The starting design was a nanobody of 123 residues: QVQLVETGGGLVQAGGSLRLSCVASGGTSRIEVMGWFRQAPGKERDFVAGISTRGGSTYYQDSVKGRFTISRDNAKNTVYLQMNSLKPEDTAVYYCKADLLGGPYGGLIEEVWGRGTLVTVSS

Its target was a polymerase beta nucleotidyltransferase domain-containing protein from uncultured Candidatus Thioglobus sp.: MRISPEMRQYFKSACQNVEDKAFLFGSRANDSKRGGDIDVFILSNKHYDSDTVRTIRAKFMQKFGWQKLDLINWTFDEKNTFKDLVMDEAIEL

Here is the predicted structure of the unmutated complex.
Amino acid sequence: MRISPEMRQYFKSACQNVEDKAFLFGSRANDSKRGGDIDVFILSNKHYDSDTVRTIRAKFMQKFGWQKLDLINWTFDEKNTFKDLVMDEAIEL
Amino acid sequence: QVQLVETGGGLVQAGGSLRLSCVASGGTSRIEVMGWFRQAPGKERDFVAGISTRGGSTYYQDSVKGRFTISRDNAKNTVYLQMNSLKPEDTAVYYCKADLLGGPYGGLIEEVWGRGTLVTVSS
């Protein structure tokens, strides 16, 4: 896992409910890869509204600067082909 | 599809000022952040300034804070970079960039770049 402890803690604290879980995926989830975009998803029982997700992204940029951040919210139960693919490589934060 | 066109580059003496413009067209509702990067010869493309389309938050590289101001005209889908107190080390090709939210989940970012505009600061 290739993100700073400060970024890891940011995404954990960004979860809106205690049961929500944040995951890193993509190149930053693989220790054998260098750099790349930050790719995160948060699982929750209900979808966050769009303003919540945008606020998480905006506060991230205020703290860490403008970086390419993929930030996705899925529910635990939802079916999604892309979710299935990334879950194989994802690392819980 | 979103397209970005930069204008306003040119030759200016050190201490001078220049204003860059970036006009966005196409599916502009997807744009989350717009701003500027620059690439000096032999160097990596480097962040300069950015502005969020909602809320108007601005972000600056430390070396340009206080000298450069980014602003946006929502009616024209245009972002401006006012560059004051220019130094020879500001010489670079300046690229407009937009981050677009893609997909039904609102979370994946697609990057769009302009062709660039050259800024040369002479001593």

All the structures and binding effects here came from a predictive model, and none from the bench. Numbering runs sequentially along each chain, without an antibody scheme.

Let's start with how the nanobody sat. Its Val33, Phe37, Phe47, Lys97 and Asp99 gathered around target Trp66, a loop residue. CDR1 and CDR2 leaned on a target helix carrying Arg54, Arg57, Met61 and Gln62. CDR3 ran beside a target strand, where binder Gly107 and Ile109 made backbone hydrogen bonds to target Leu71 and Asp70, respectively. Each variant was made from the best design so far, which we'll call the baseline, and compared with it.

## D99F

We begin in CDR3 with D99F, which underperformed the starting design in silico. Binder Asp99 had rested against target Trp66 and hydrogen-bonded to it. With phenylalanine, the nanobody could not be placed reliably. Perhaps the ring was too bulky, or the site needed a polar group.

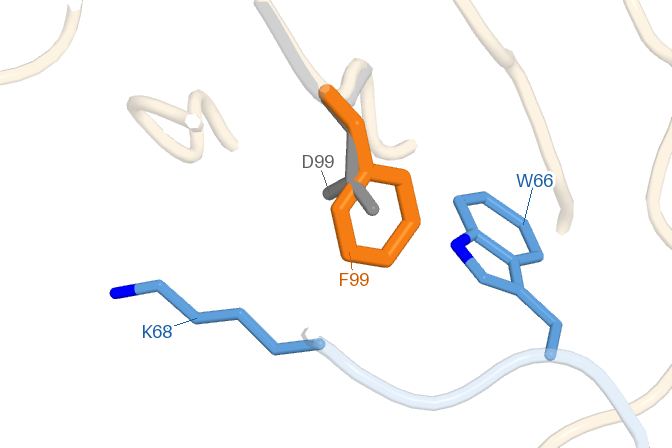
D99F laid onto the earlier pose near target Trp66 and Lys68, with the old side chain gray, the new one orange and target residues blue. In every panel, a dashed line is a polar contact in that particular model; the text counts only contacts that most of the models share.

## D99Q

At the same position, D99Q outperformed the starting design in silico and became the baseline. Glutamine stayed against target Trp66 but exchanged that hydrogen bond for bonds to target Arg57 and the backbone of Gln67. A longer, neutral side chain that both donates and accepts hydrogen bonds probably reached these partners more easily.

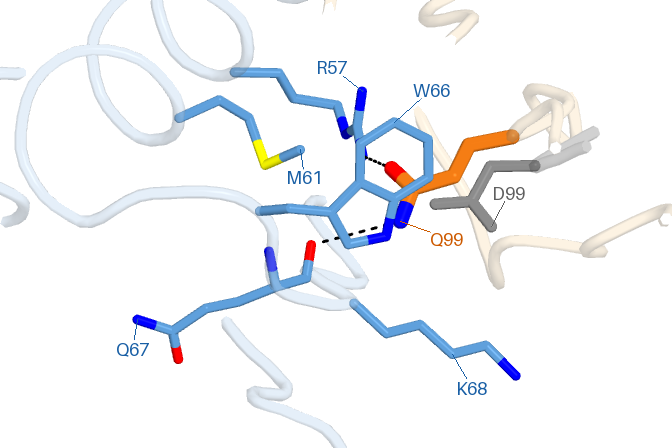
D99Q among target Arg57, Trp66 and Gln67.

## S52I

Moving to CDR2, S52I underperformed badly in silico and was dropped. Binder Ser52 had only grazed target Ala58, and isoleucine left no trustworthy complex to inspect. There may have been too little room beside the helix for a branched side chain.

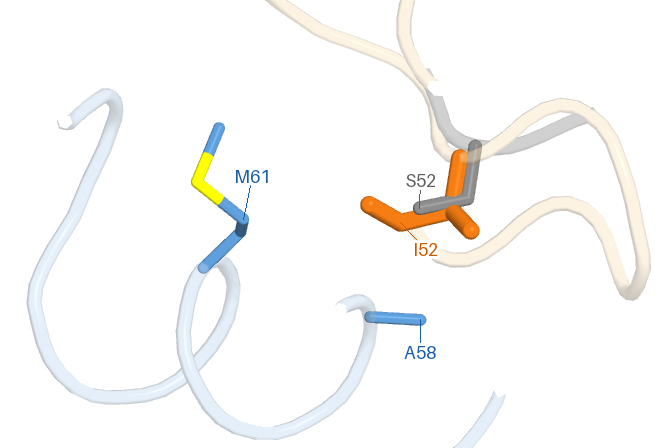
S52I laid onto the earlier pose, beside target Ala58 and Met61.

## S57Y

Further along CDR2, S57Y outperformed the baseline in silico and was carried forward. Where serine had hardly reached target Gln62, tyrosine lay across Ala58, Lys59 and Gln62. Covering more of the target helix plausibly explained the gain, although other contacts shifted too: binder Tyr105 gained a hydrogen bond to target Asn80, and binder Gln99 lost its bond to target Arg57.

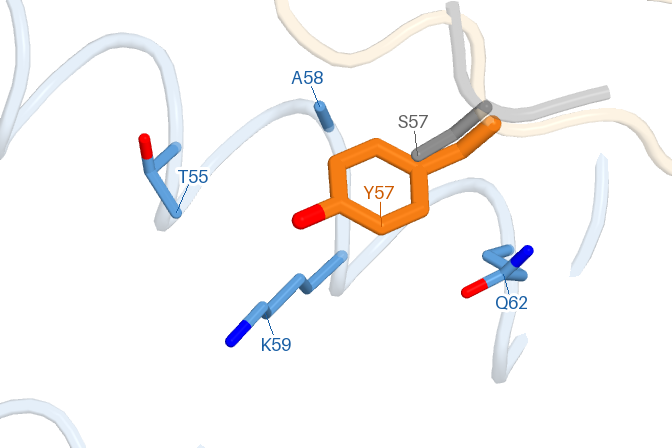
S57Y with target Thr55, Ala58, Lys59 and Gln62.

## I109S

Back in CDR3, I109S underperformed in silico by a wide margin. Isoleucine had nestled against target Arg57 and Lys68 while its backbone bonded to Asp70. With serine, no dependable arrangement emerged. Remember that arginine and lysine have long hydrocarbon stems, which serine was probably too small and polar to cover.

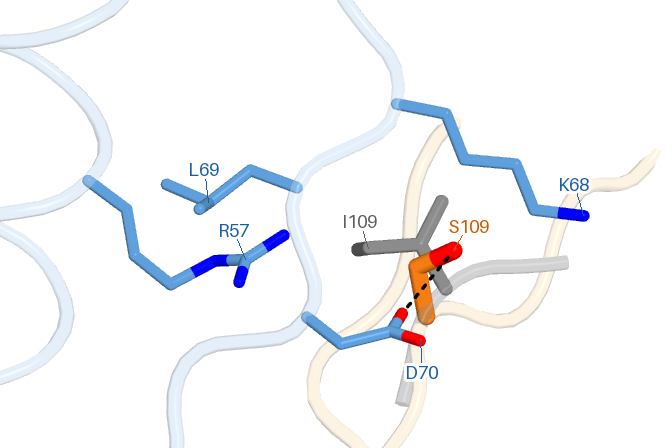
I109S with target Arg57, Lys68 and Asp70.

## E32Y

The CDR1 replacement E32Y heavily underperformed the baseline in silico. Binder Glu32 had touched target Arg54 and Arg57, forming a salt bridge with the former. The tyrosine variant had no convincing placement, perhaps because it removed a complementary charge and added bulk at once.

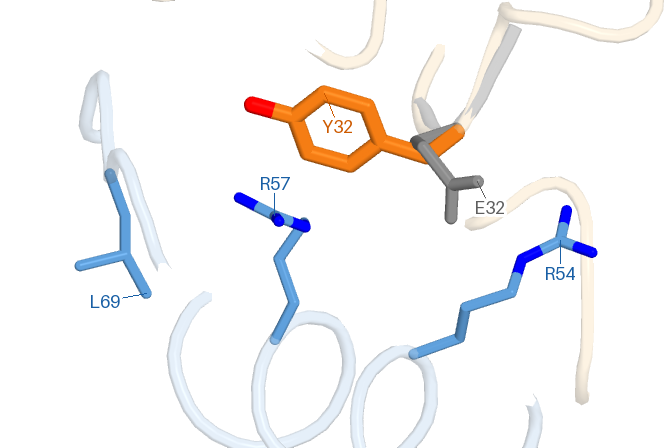
E32Y laid onto the earlier pose, near target Arg54 and Arg57.

## L108R

With L108R in CDR3, the design underperformed in silico. Leucine had lain against target Asp70 and Ile72. Arginine formed salt bridges with target Asp39 and Asp70 but gave up Ile72, and binder Tyr105 moved from target Trp74 and Asn80 toward His47 and Asn73. The new charge pairs apparently did not repay the lost nonpolar contact and the rearrangement.

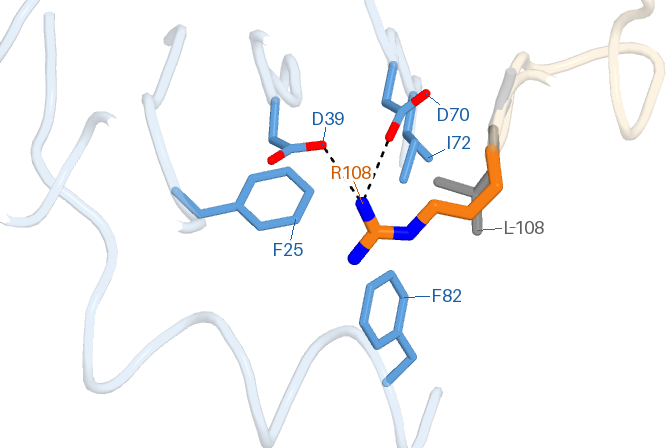
L108R with target Asp39, Asp70, Ile72 and Phe82.

## E32K

Returning to CDR1, E32K underperformed severely in silico. The glutamate's salt bridge to target Arg54 was no longer possible, and the predicted complex became unreliable. Repulsion is the natural suspect, since lysine brought a positive charge to a position facing target Arg54 and Arg57.

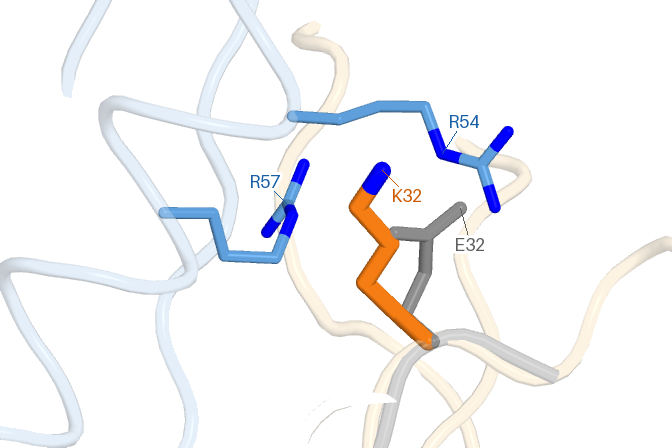
E32K laid onto the earlier pose, near target Arg54 and Arg57.

## M34I

Nearby in CDR1, M34I ran level with the baseline in silico and was not kept. Methionine and isoleucine both merely brushed target Trp66, so this side chain probably contributed little to the interface. A new hydrogen bond from binder Thr53 to target Arg54 brought no evident benefit.

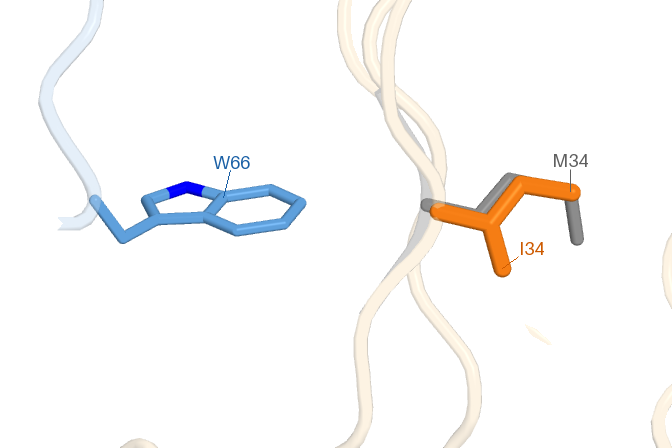
M34I beside target Trp66.

## I109Y

In CDR3, I109Y greatly underperformed the baseline in silico. Isoleucine had fitted against target Arg57 and Lys68, whereas tyrosine gave no credible binding arrangement. Since both a smaller and a larger residue had fared poorly, this site seemed to need something close to isoleucine's shape and nonpolar character.

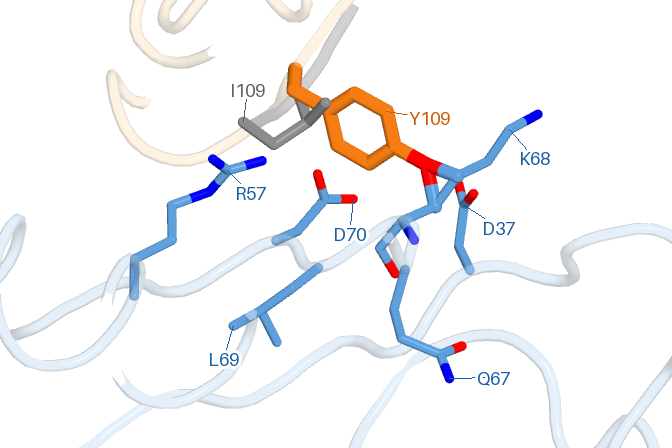
I109Y with target Arg57, Lys68, Leu69 and Asp70.

## E32D

Shortening the CDR1 acid with E32D gave a variant that outperformed the baseline in silico and replaced it. Glutamate had formed a salt bridge with target Arg54 alone, while aspartate paired with both Arg54 and Arg57. Binder Thr53 and the Ile31 backbone also gained hydrogen bonds to target Arg54, and binder Gln99 recovered its bond to target Arg57. The same charge on a shorter stem apparently organized a whole polar network.

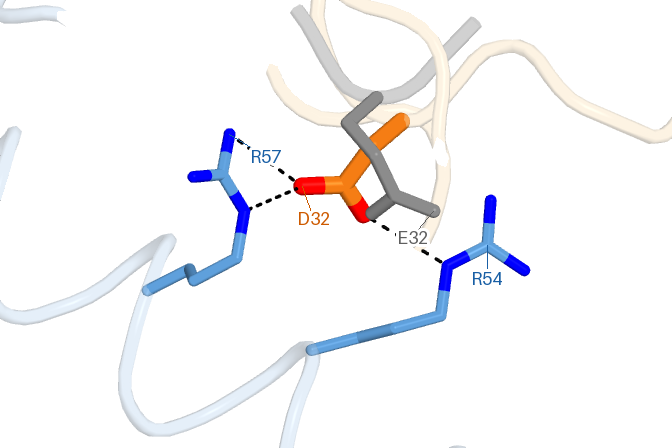
E32D with target Arg54 and Arg57.

## I109Q

Against that new baseline, the CDR3 variant I109Q underperformed sharply in silico. Glutamine preserved the backbone hydrogen bonds to target Lys68 and Asp70 and still touched Lys68, but it lost isoleucine's contact with target Arg57. Taken with serine and tyrosine, this suggested that backbone bonds were not enough without a compact hydrophobic side chain.

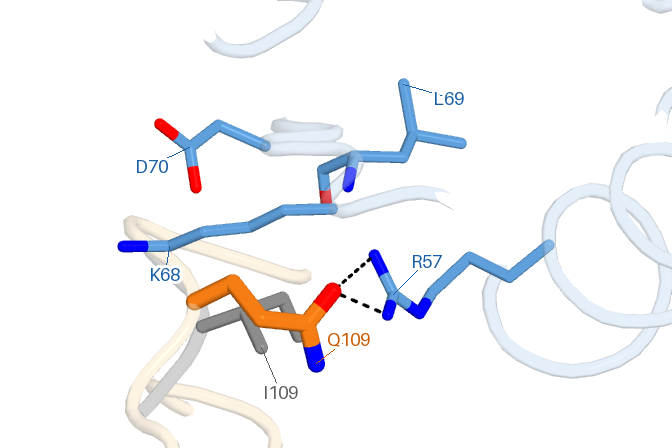
I109Q with target Arg57, Lys68 and Asp70.

## Q99D

Q99D restored the original CDR3 residue and underperformed in silico, so glutamine stayed. Aspartate lost the hydrogen bonds to target Arg57 and the Gln67 backbone, and now scarcely met Trp66. Glutamine's advantage, probably one of reach, therefore held even after replacements elsewhere.

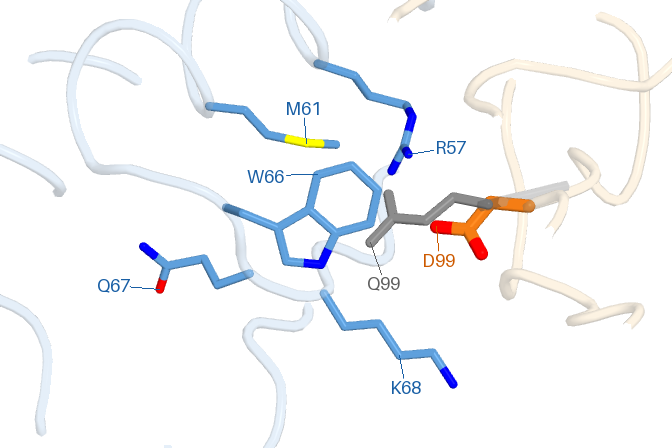
Q99D among target Arg57, Trp66 and Gln67.

## R54E

A charge reversal in the binder's CDR2, R54E, made no real difference in silico and was set aside. Binder Arg54 had formed a salt bridge with target Asp51 while sitting close to the target's own Arg54. Glutamate relieved that positive pairing but put a negative charge beside Asp51, seemingly trading one repulsion for another.

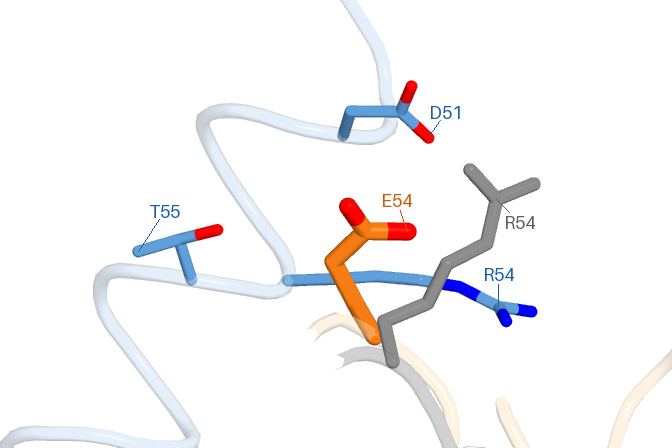
Binder R54E with target Asp51, Arg54 and Thr55.

## T58K

Also in CDR2, T58K roughly matched the baseline in silico and was not adopted. Threonine had only skimmed target Gln62, and lysine found no lasting partner. A charge with nothing to engage would be expected to matter little.

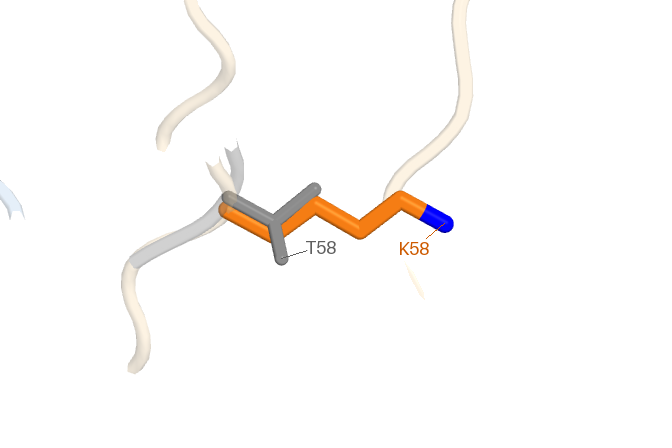
T58K, with no target residue close enough to be drawn.

## K97I

At the base of CDR3, K97I came out about even in silico, and lysine remained. Both side chains rested on target Trp66, suggesting that either hydrocarbon surface would serve. Added hydrogen bonds, from binder Gly107 to target Leu71 and binder Glu111 to target Trp66, did not tip the result.

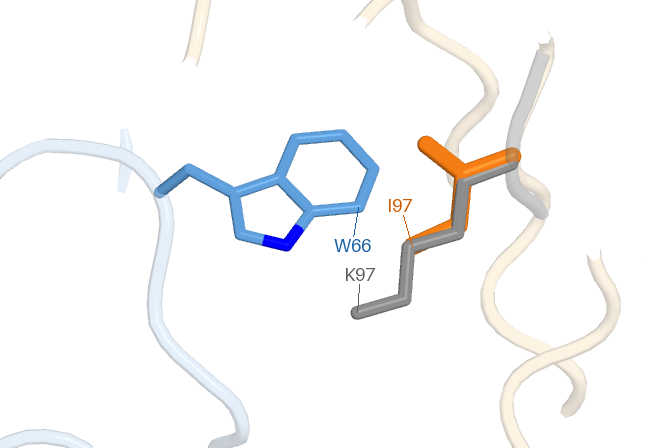
K97I beside target Trp66.

## L101E

The CDR3 replacement L101E performed on a par with the baseline in silico and was left behind. Leucine had leaned on target Arg54, and glutamate formed a salt bridge with it. However, binder Ile31, Asp32 and Thr53 all lost their polar links to that arginine. The new acid seems to have competed for a partner that was already occupied.

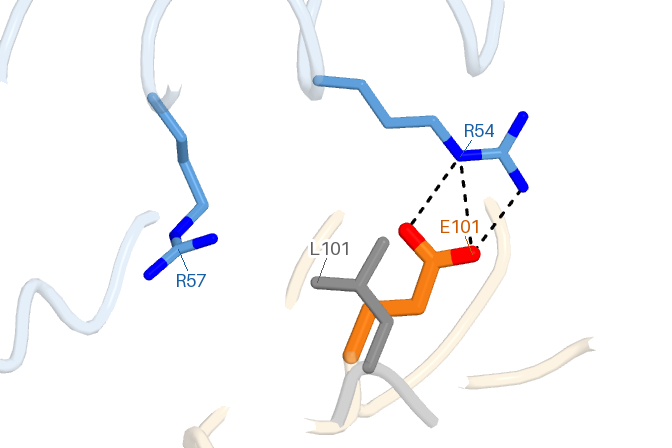
L101E with target Arg54 and Arg57.

## Y59F

In CDR2, Y59F outperformed the baseline in silico and took its place. Phenylalanine kept tyrosine's contacts with target Met61 and Gln62 and also reached Trp66. Nearby, binder Tyr57 picked up target Thr55, and the binder's Thr58 backbone bonded to target Gln62. Removing the hydroxyl may have let the ring settle into these largely nonpolar surroundings.

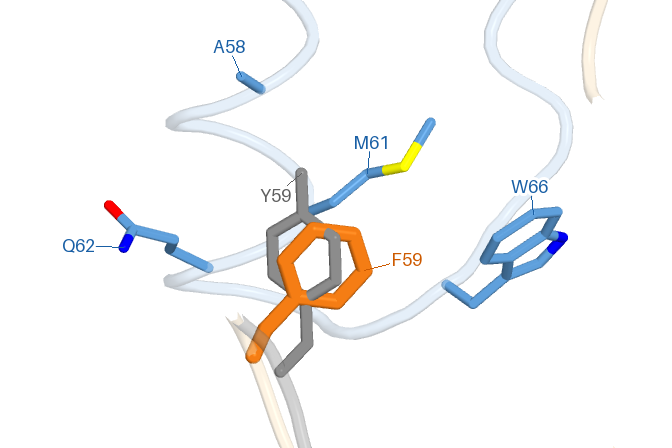
Y59F with target Met61, Gln62 and Trp66.

## D32W

In CDR1, D32W underperformed by a large margin in silico and was discarded. Tryptophan touched target Arg57, Ala58 and Met61, but the salt bridges to target Arg54 and Arg57 vanished, as did the backbone bonds from binder Ser29 and Ile31 to target Arg54. As with tyrosine and lysine here, the missing negative charge was a likely cause.

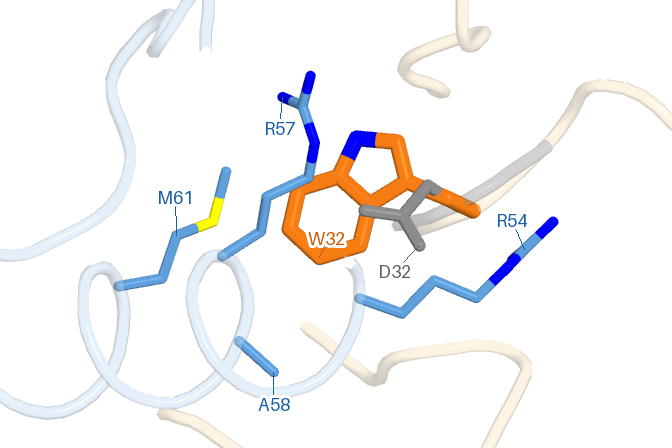
D32W with target Arg54, Arg57, Ala58 and Met61.

## What the target wanted

The best design overall was E32D+S57Y+Y59F+D99Q, which far outperformed the start in silico and had a confidently predicted interface.

Its sequence was: QVQLVETGGGLVQAGGSLRLSCVASGGTSRIDVMGWFRQAPGKERDFVAGISTRGGYTFYQDSVKGRFTISRDNAKNTVYLQMNSLKPEDTAVYYCKAQLLGGPYGGLIEEVWGRGTLVTVSS

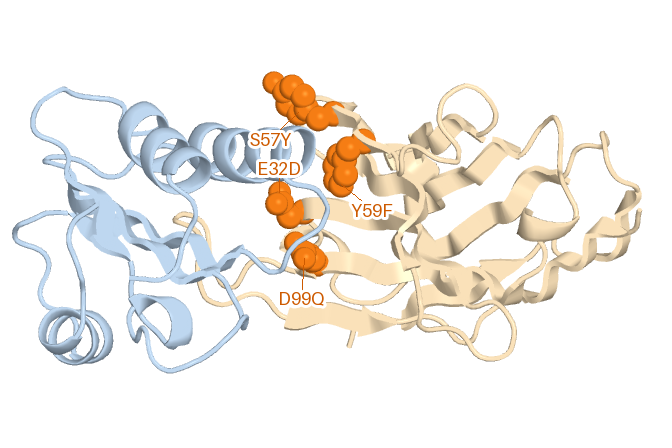
The whole final complex, with the target pale blue, the binder pale orange and side chains that differ from the start as orange spheres.

So what should you take away? The predictions favored a binder that surrounded target Trp66 and neighboring Met61 with nonpolar surface, supplied by Val33, Phe37, Phe47 and Phe59. They favored a short acid at binder position 32 to pair with target Arg54 and Arg57, glutamine at 99 to link target Arg57 with the Gln67 backbone, and tyrosine at 57 to cover the helix. Along the target strand, they favored CDR3 backbone hydrogen bonds supported by leucine at 108 and, especially, isoleucine at 109.

They disfavored aromatic or positive residues at binder position 32, polar or aromatic ones at 109, isoleucine at 52, phenylalanine or aspartate at 99, and arginine at 108. The replacements tried at 34, 54, 58, 97 and 101 changed little. Above all, a new salt bridge brought no predicted gain in binding when it displaced contacts that were already there.